Researcher: The target is a bacterial YbjN domain-containing protein.

Target sequence: MELIRFAEQDADQVSWGRGEGYGTMTFKCKSDDYGIIPLFHITTNGQIKFQLNYLRQKCRKKEILRDYQLKLESNFMMDFGVSYYPSDIYHRMGEMFTIRTEVDKFVQTIKNIAHRLRQ

Starting binder sequence: NYDDPNDAGLPPEERERRRERRRHERLQDELTEKLIALRDEYLRALEEKGGAAAGAVEAEHQRKKKAVMEEYAKKFAQ

A model of the two together, with the target as the first chain:
């Protein structure tokens, strides 16, 4: 619920979809240099995926990718490596967001990355 | 010490929850600083050595990063 409301308020584009018995939502921002860039994707059955591979392929400003990855790793104890992040890896939001502060840290991470892409 | 005088009027369970939240936030900040330092070291090593040494520089960075992540996984579990 909170990430959907965040996306409706702050994304440049929100894409909706569905799978087998669940809905999906993708947070996208607009970059003059790179076009429409997805940052994260969630499902109504409680999963989240980070679009790190898309940024690696499309965004020439590698520091943006490095910072997004570093914040996910440090705030949520994730390890994405440096060479490749498989595009189909989902994480369980219930394991990732156990208190409100964790949601706020993720939202601030997305706002920072989106701001930098919009510049 | 993760105690905060501003919590004095709270129920014991709420005081403990806030204490653990501050501990968790401190550990996250420390981990962030360590990962930034490792990234800066890695980028400098790539710039200095580059070329044929890039694979070795990347492998050493991954080894150090894994060690730091394992250290902090233990700290979070305490």
């Amino acid at each position: 619920m909170e990430l959907i409301r965040f996306a409706e308020q702050d994304a440049d584009q929100v894409s909706w979809g569905r799978g087998e018995g669940y809905g999906t939502m993708t947070f996208k921002c607009k970059s003059d240099d790179y076009g429409i860039i997805p940052l994260f994707h969630i499902t109504t059955n409680g999963q989240i995926k980070f679009q790190l591979n898309y940024l690696r392929q499309k965004c020439r400003k590698k520091e943006i990718l490095r910072d997004y990855q570093l914040k996910l790793e440090s705030n949520f104890m994730m390890d994405f490596g440096v060479s490749y992040y498989p595009s189909d890896i989902y994480h369980r939001m219930g394991e990732m967001f156990t208190i409100r502060t964790e949601v706020d840290k993720f939202v601030q991470t997305i706002k920072n990355i989106a701001h930098r892409l919009r510049q | 010490n993760y105690d905060d005088p501003n919590d004095a009027g709270l129920p014991p369970e709420e005081r403990e929850r806030r204490r653990e939240r501050r501990r968790h936030e401190r550990l996250q900040d420390e981990l962030t600083e360590k990962l930034i330092a490792l990234r800066d070291e890695y980028l400098r090593a790539l710039e200095e050595k580059g070329g044929a040494a890039a694979g070795a520089v990347e492998a050493e960075h991954q080894r150090k990063k894994k060690a730091v992540m394992e250290e902090y996984a233990k700290k979070f579990a305490q």

Modeller: All structures and binding effects discussed here are computed predictions, not measurements.

Researcher: What does the binder mutation E58T do?

Modeller: It ranks about level with the start, which remains the running best. On the binder's second helix, E58 rests against target V82, while the shorter threonine only grazes it. That contact seems to matter little.

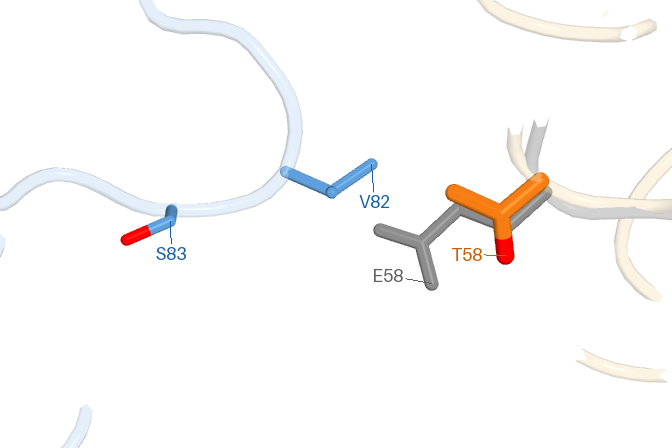
E58T near target V82 and S83, with the old side chain gray, the new one orange and target residues blue. Here and below, any dashes link polar atoms that lie close in one sampled model; the discussion ignores those that don't recur across predictions.

Researcher: And L35P/R39K, on the first helix?

Modeller: Computed binding goes down sharply. Binder L35 lies against target L70 and S74, while binder R39 contacts target R66 and L70 and forms a salt bridge with D67. The variant has no reliable pose. Proline may disrupt the helix, but the mutations' effects cannot be separated.

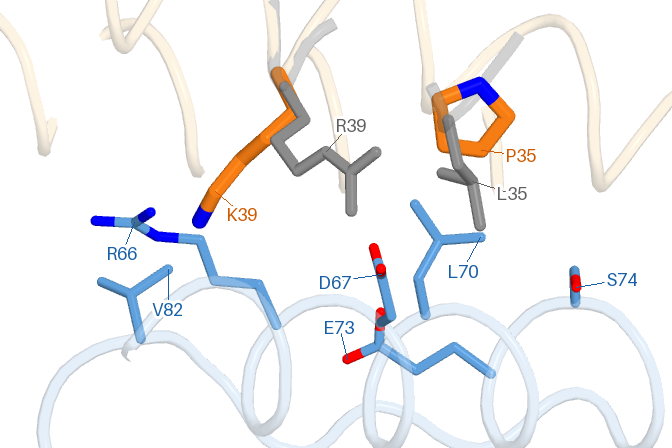
L35P/R39K overlaid on the earlier pose, near target R66, D67, L70 and S74.

Researcher: How does T32N fare?

Modeller: It ranks lower. This first-helix threonine hydrogen-bonds to target S74. Asparagine can form hydrogen bonds too, but its different reach may fit poorly. The variant's placement is too uncertain to confirm that.

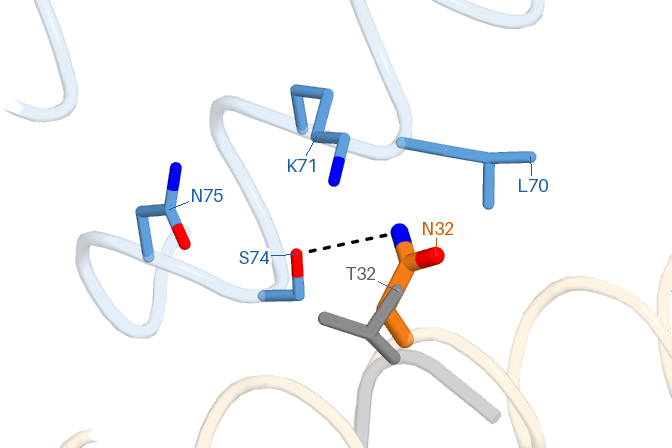
T32N beside target L70, K71, S74 and N75.

Researcher: What about L43M?

Modeller: It is computed to be unfavorable. The leucine, farther along the first helix, leans on target R66. Flexible methionine might settle there less readily, though there is no dependable pose to inspect.

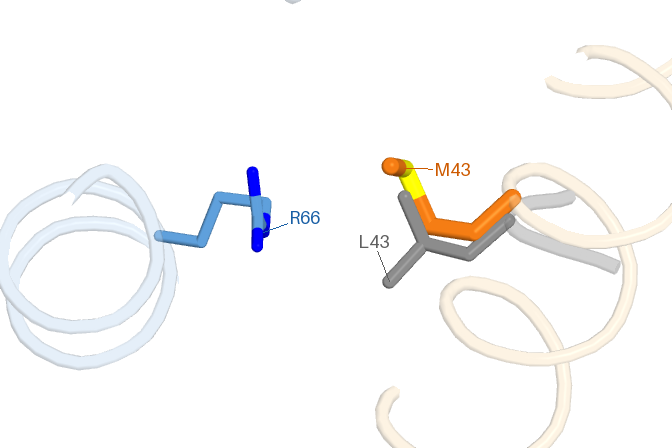
L43M beside target R66.

Researcher: What happens with L35V?

Modeller: This design is expected to be a much weaker binder, and its position on the target is unresolved. Valine is shorter and less suited to helices, so it plausibly cannot reproduce leucine's fit against target L70 and S74. Being hydrophobic is apparently not enough here.

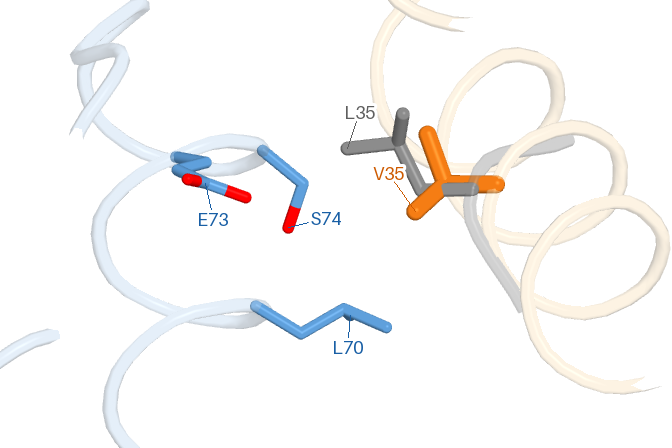
L35V overlaid on the earlier pose, near target L70, E73 and S74.

Researcher: And E25S/R39H?

Modeller: It ranks far higher and becomes the running best. Both positions are on the first helix. Binder E25 only skims target T101 and K105, whereas serine hydrogen-bonds to K105 through both side chain and backbone. Histidine keeps arginine's packing against target R66 and L70 but gives up the D67 salt bridge.

Elsewhere, binder D29 and D40 gain salt bridges to target K105 and R66 respectively, while binder L35 loses target S74 and binder L43 loses target R66. The smaller side chains may let the helix reseat, but neither mutation can be credited alone.

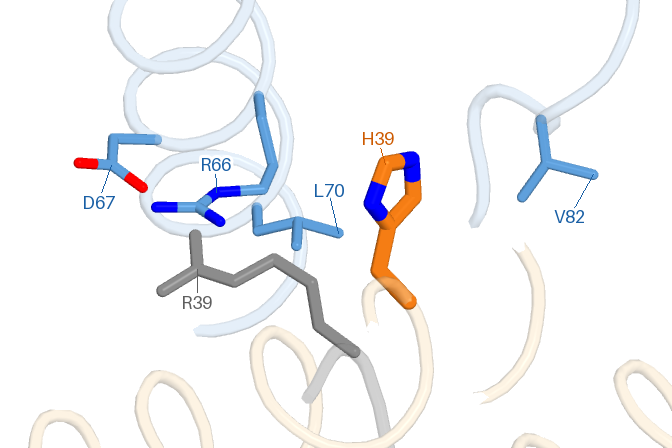
R39H near target R66, D67, L70 and V82.

Researcher: What does adding Q28I do?

Modeller: Computed binding goes up, so the running best now carries E25S/Q28I/R39H. The first-helix glutamine hydrogen-bonds to the backbone of target N75 and contacts N75 and K105. Isoleucine drops that bond, keeps the packing and adds target S74.

Binder R21 now meets target R100, and binder H24 meets target I99 and T101, although binder S25 loses its backbone hydrogen bond. A snug nonpolar fit seems to outweigh the lost bonds, even among polar neighbors.

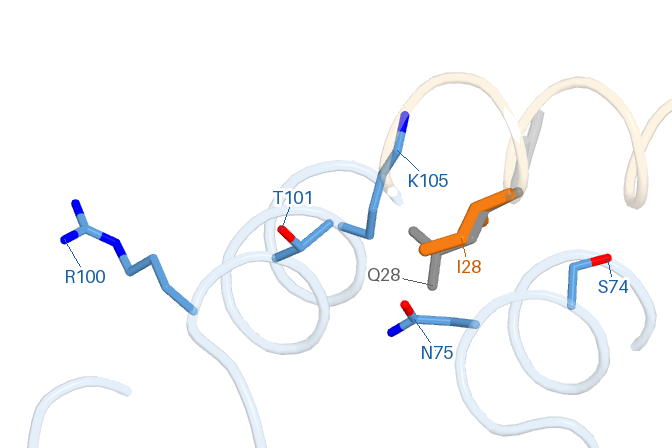
Q28I among target S74, N75, R100, T101 and K105.

Researcher: How about D29L/K65Q?

Modeller: The pair is computed to be strongly unfavorable, with no trustworthy pose. In the running best, binder D29 pairs with target K105, and K65, on the binder's second helix, pairs with target E73 and D79. Neutral replacements cannot form those salt bridges, a likely cause, though each mutation's share is unknown.

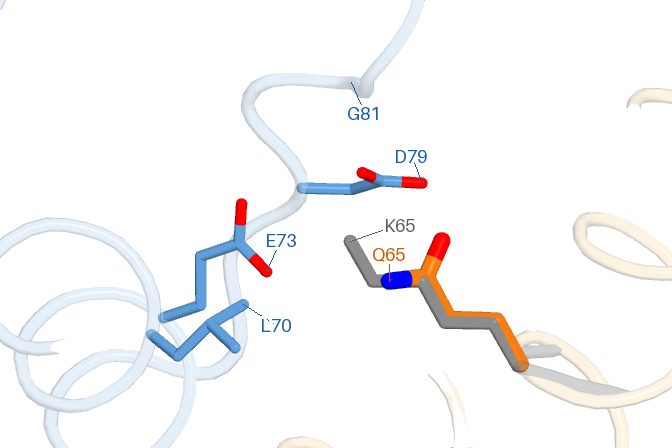
K65Q overlaid on the earlier pose, near target L70, E73 and D79.

Researcher: What comes of I36W?

Modeller: It ranks lower than the running best. On the first helix, tryptophan retains isoleucine's contacts with target R66 and L70 and adds D67. However, binder H39 loses target L70, and the backbone hydrogen bond between binder T32 and target S74 disappears. The bulky ring may displace its neighbors.

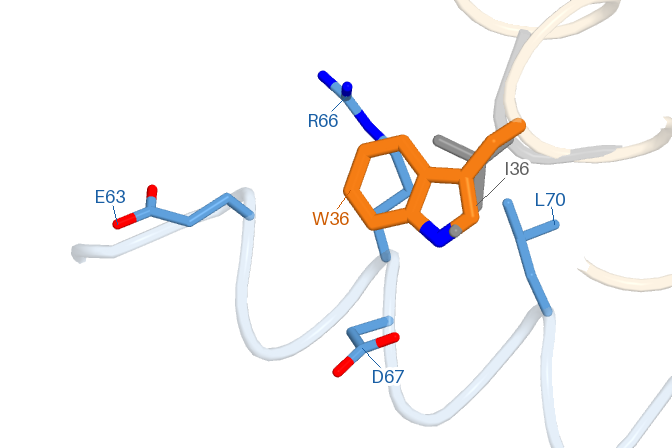
I36W near target E63, R66, D67 and L70.

Researcher: And I28D/H39W?

Modeller: Computed binding goes down steeply, and the binder cannot be placed reliably. Aspartate puts a charge where isoleucine fits against target S74, N75 and K105. Tryptophan adds bulk where histidine meets target R66 and L70. Either or both could be responsible.

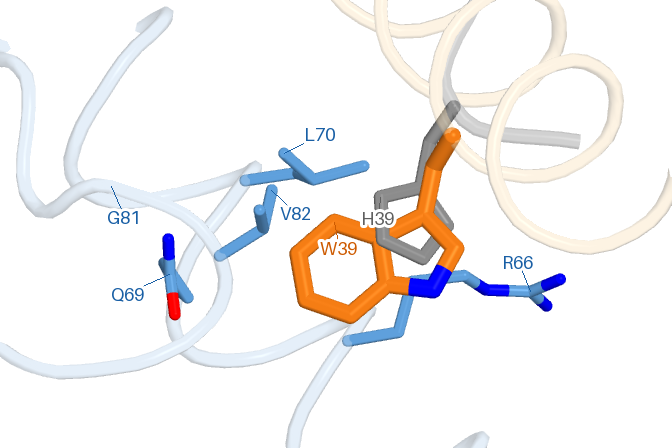
H39W near target R66, Q69, L70 and V82.

Researcher: Where does L35M/E58K land?

Modeller: It ranks far lower. Leucine's packing against target L70 gives way to methionine's glancing contact with L70, E73 and S74. Binder position 58 goes from brushing target V82 to having no lasting contact. Binder I28 also loses target S74 and N75, and binder T32 loses its backbone hydrogen bond. The earlier single mutations point toward position 35, but the charge reversal at 58 could contribute.

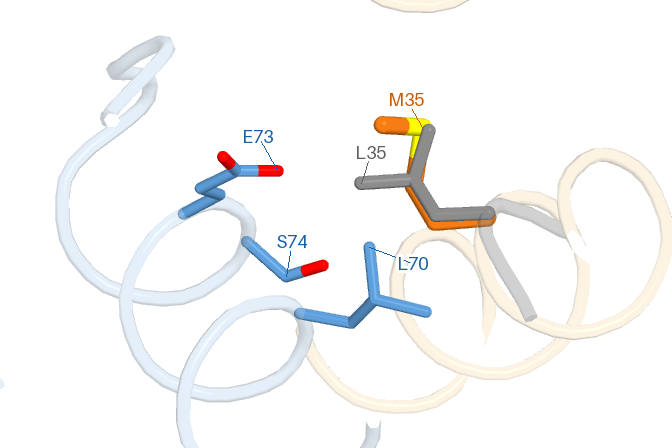
L35M beside target L70, E73 and S74.

Researcher: What about D29E/M69F?

Modeller: This design is expected to be a weaker binder. Glutamate preserves the salt bridge to target K105. On the second helix, methionine contacts target M77, while phenylalanine also reaches E73, M78 and D79. Binder L35 regains target S74, but binder T32 loses its backbone hydrogen bond to that serine. That loss may outweigh the broader packing, though neither mutation is isolated.

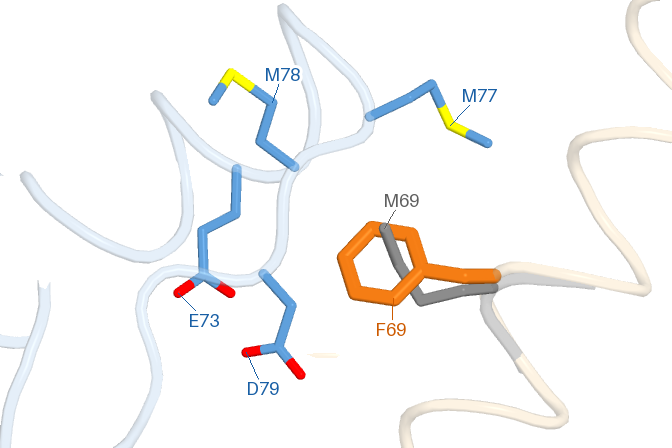
M69F near target E73, M77, M78 and D79.

Researcher: And M69D?

Modeller: It is computed to be highly unfavorable, and no convincing pose emerges. A short, charged aspartate is probably a poor substitute for methionine against the nonpolar side chain of target M77.

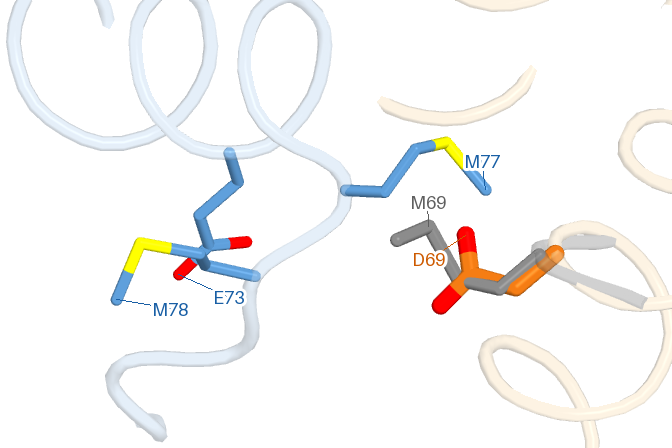
M69D overlaid on the earlier pose, near target E73, M77 and M78.

Researcher: What does Y42W do?

Modeller: Computed binding is essentially unchanged, so the running best stays. The first-helix tyrosine touches target V82, while tryptophan holds no persistent target contact. Again, packing there looks dispensable.

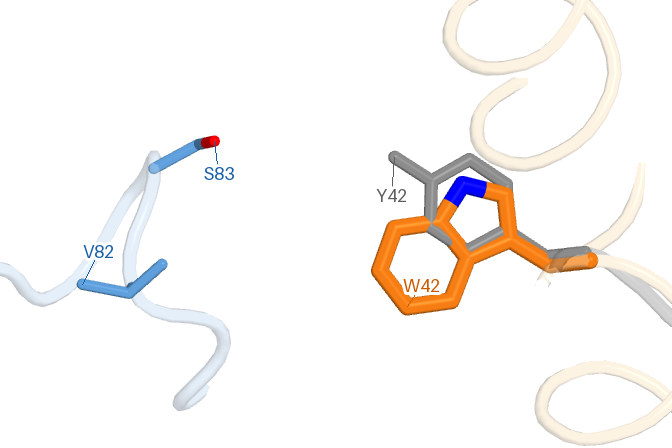
Y42W near target V82 and S83.

Researcher: How does L31D fare?

Modeller: It is expected to be a far weaker binder, with no well-defined placement. This first-helix leucine sits against target S74. Aspartate probably sacrifices that packing and introduces a charge that is costly to shield from water.

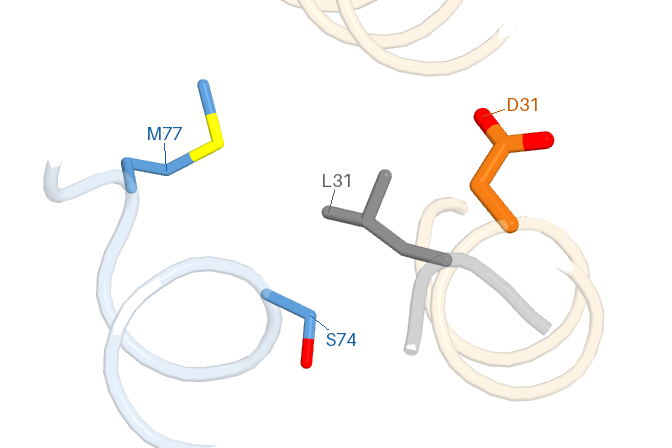
L31D beside target S74 and M77.

Researcher: And Q62I?

Modeller: It ranks about the same and is not carried forward. The second-helix glutamine only brushes target D79 and V82, and isoleucine makes no stable contact, so there seems little to lose.

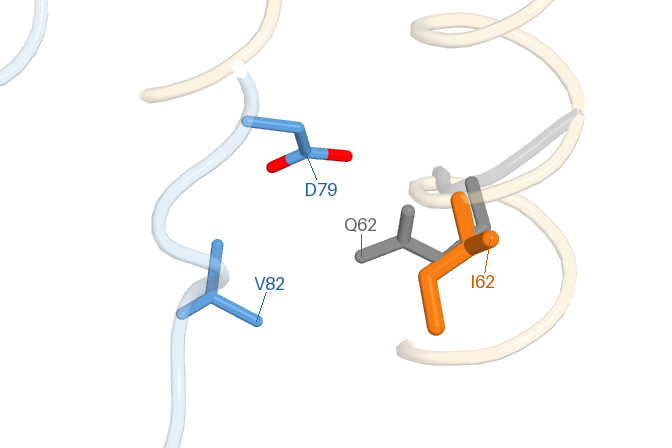
Q62I near target D79 and V82.

Researcher: Which design is best overall?

Modeller: The one carrying E25S/Q28I/R39H, which ranks far higher than the start and has a confidently predicted interface.

Its sequence: NYDDPNDAGLPPEERERRRERRRHSRLIDELTEKLIALHDEYLRALEEKGGAAAGAVEAEHQRKKKAVMEEYAKKFAQ

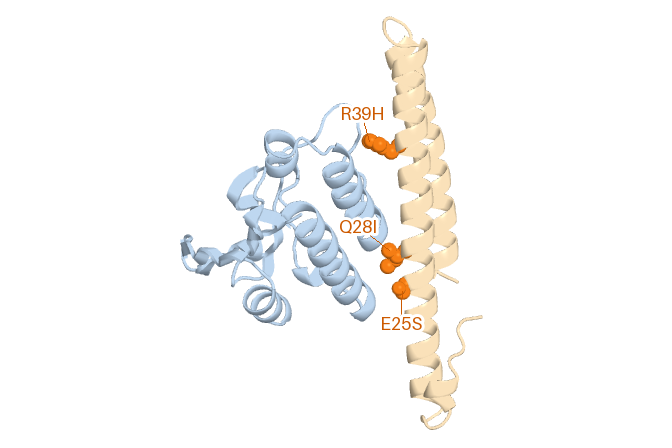
The whole final complex, with the target pale blue, the binder pale orange and the E25S/Q28I/R39H side chains as orange spheres.

Researcher: What does this target want from a binder?

Modeller: The predictions favor closely fitting nonpolar side chains along the binder's first helix: isoleucine at 28 and 36 and leucine at 31 and 35, facing the target helix from R66 to N75. Among them, binder T32 hydrogen-bonds to target S74. Serine at 25 and histidine at 39 are favored as a pair. On the second helix, binder M69 supplies a nonpolar partner for target M77, as does the unvaried binder F76.

The favored design also matches charges: binder D29 with target K105, binder D40 with target R66, and binder K65 with target E73 and D79. Binder positions 42, 58 and 62, near the target's V82 loop, each tolerate the single mutation tried.

The predictions argue against aspartate at binder positions 31 and 69, replacing binder T32, L35 or L43, and removing the charges at 29 and 65 together. They also disfavor designs in which larger rings add contacts while the backbone hydrogen bond between binder T32 and target S74 is lost.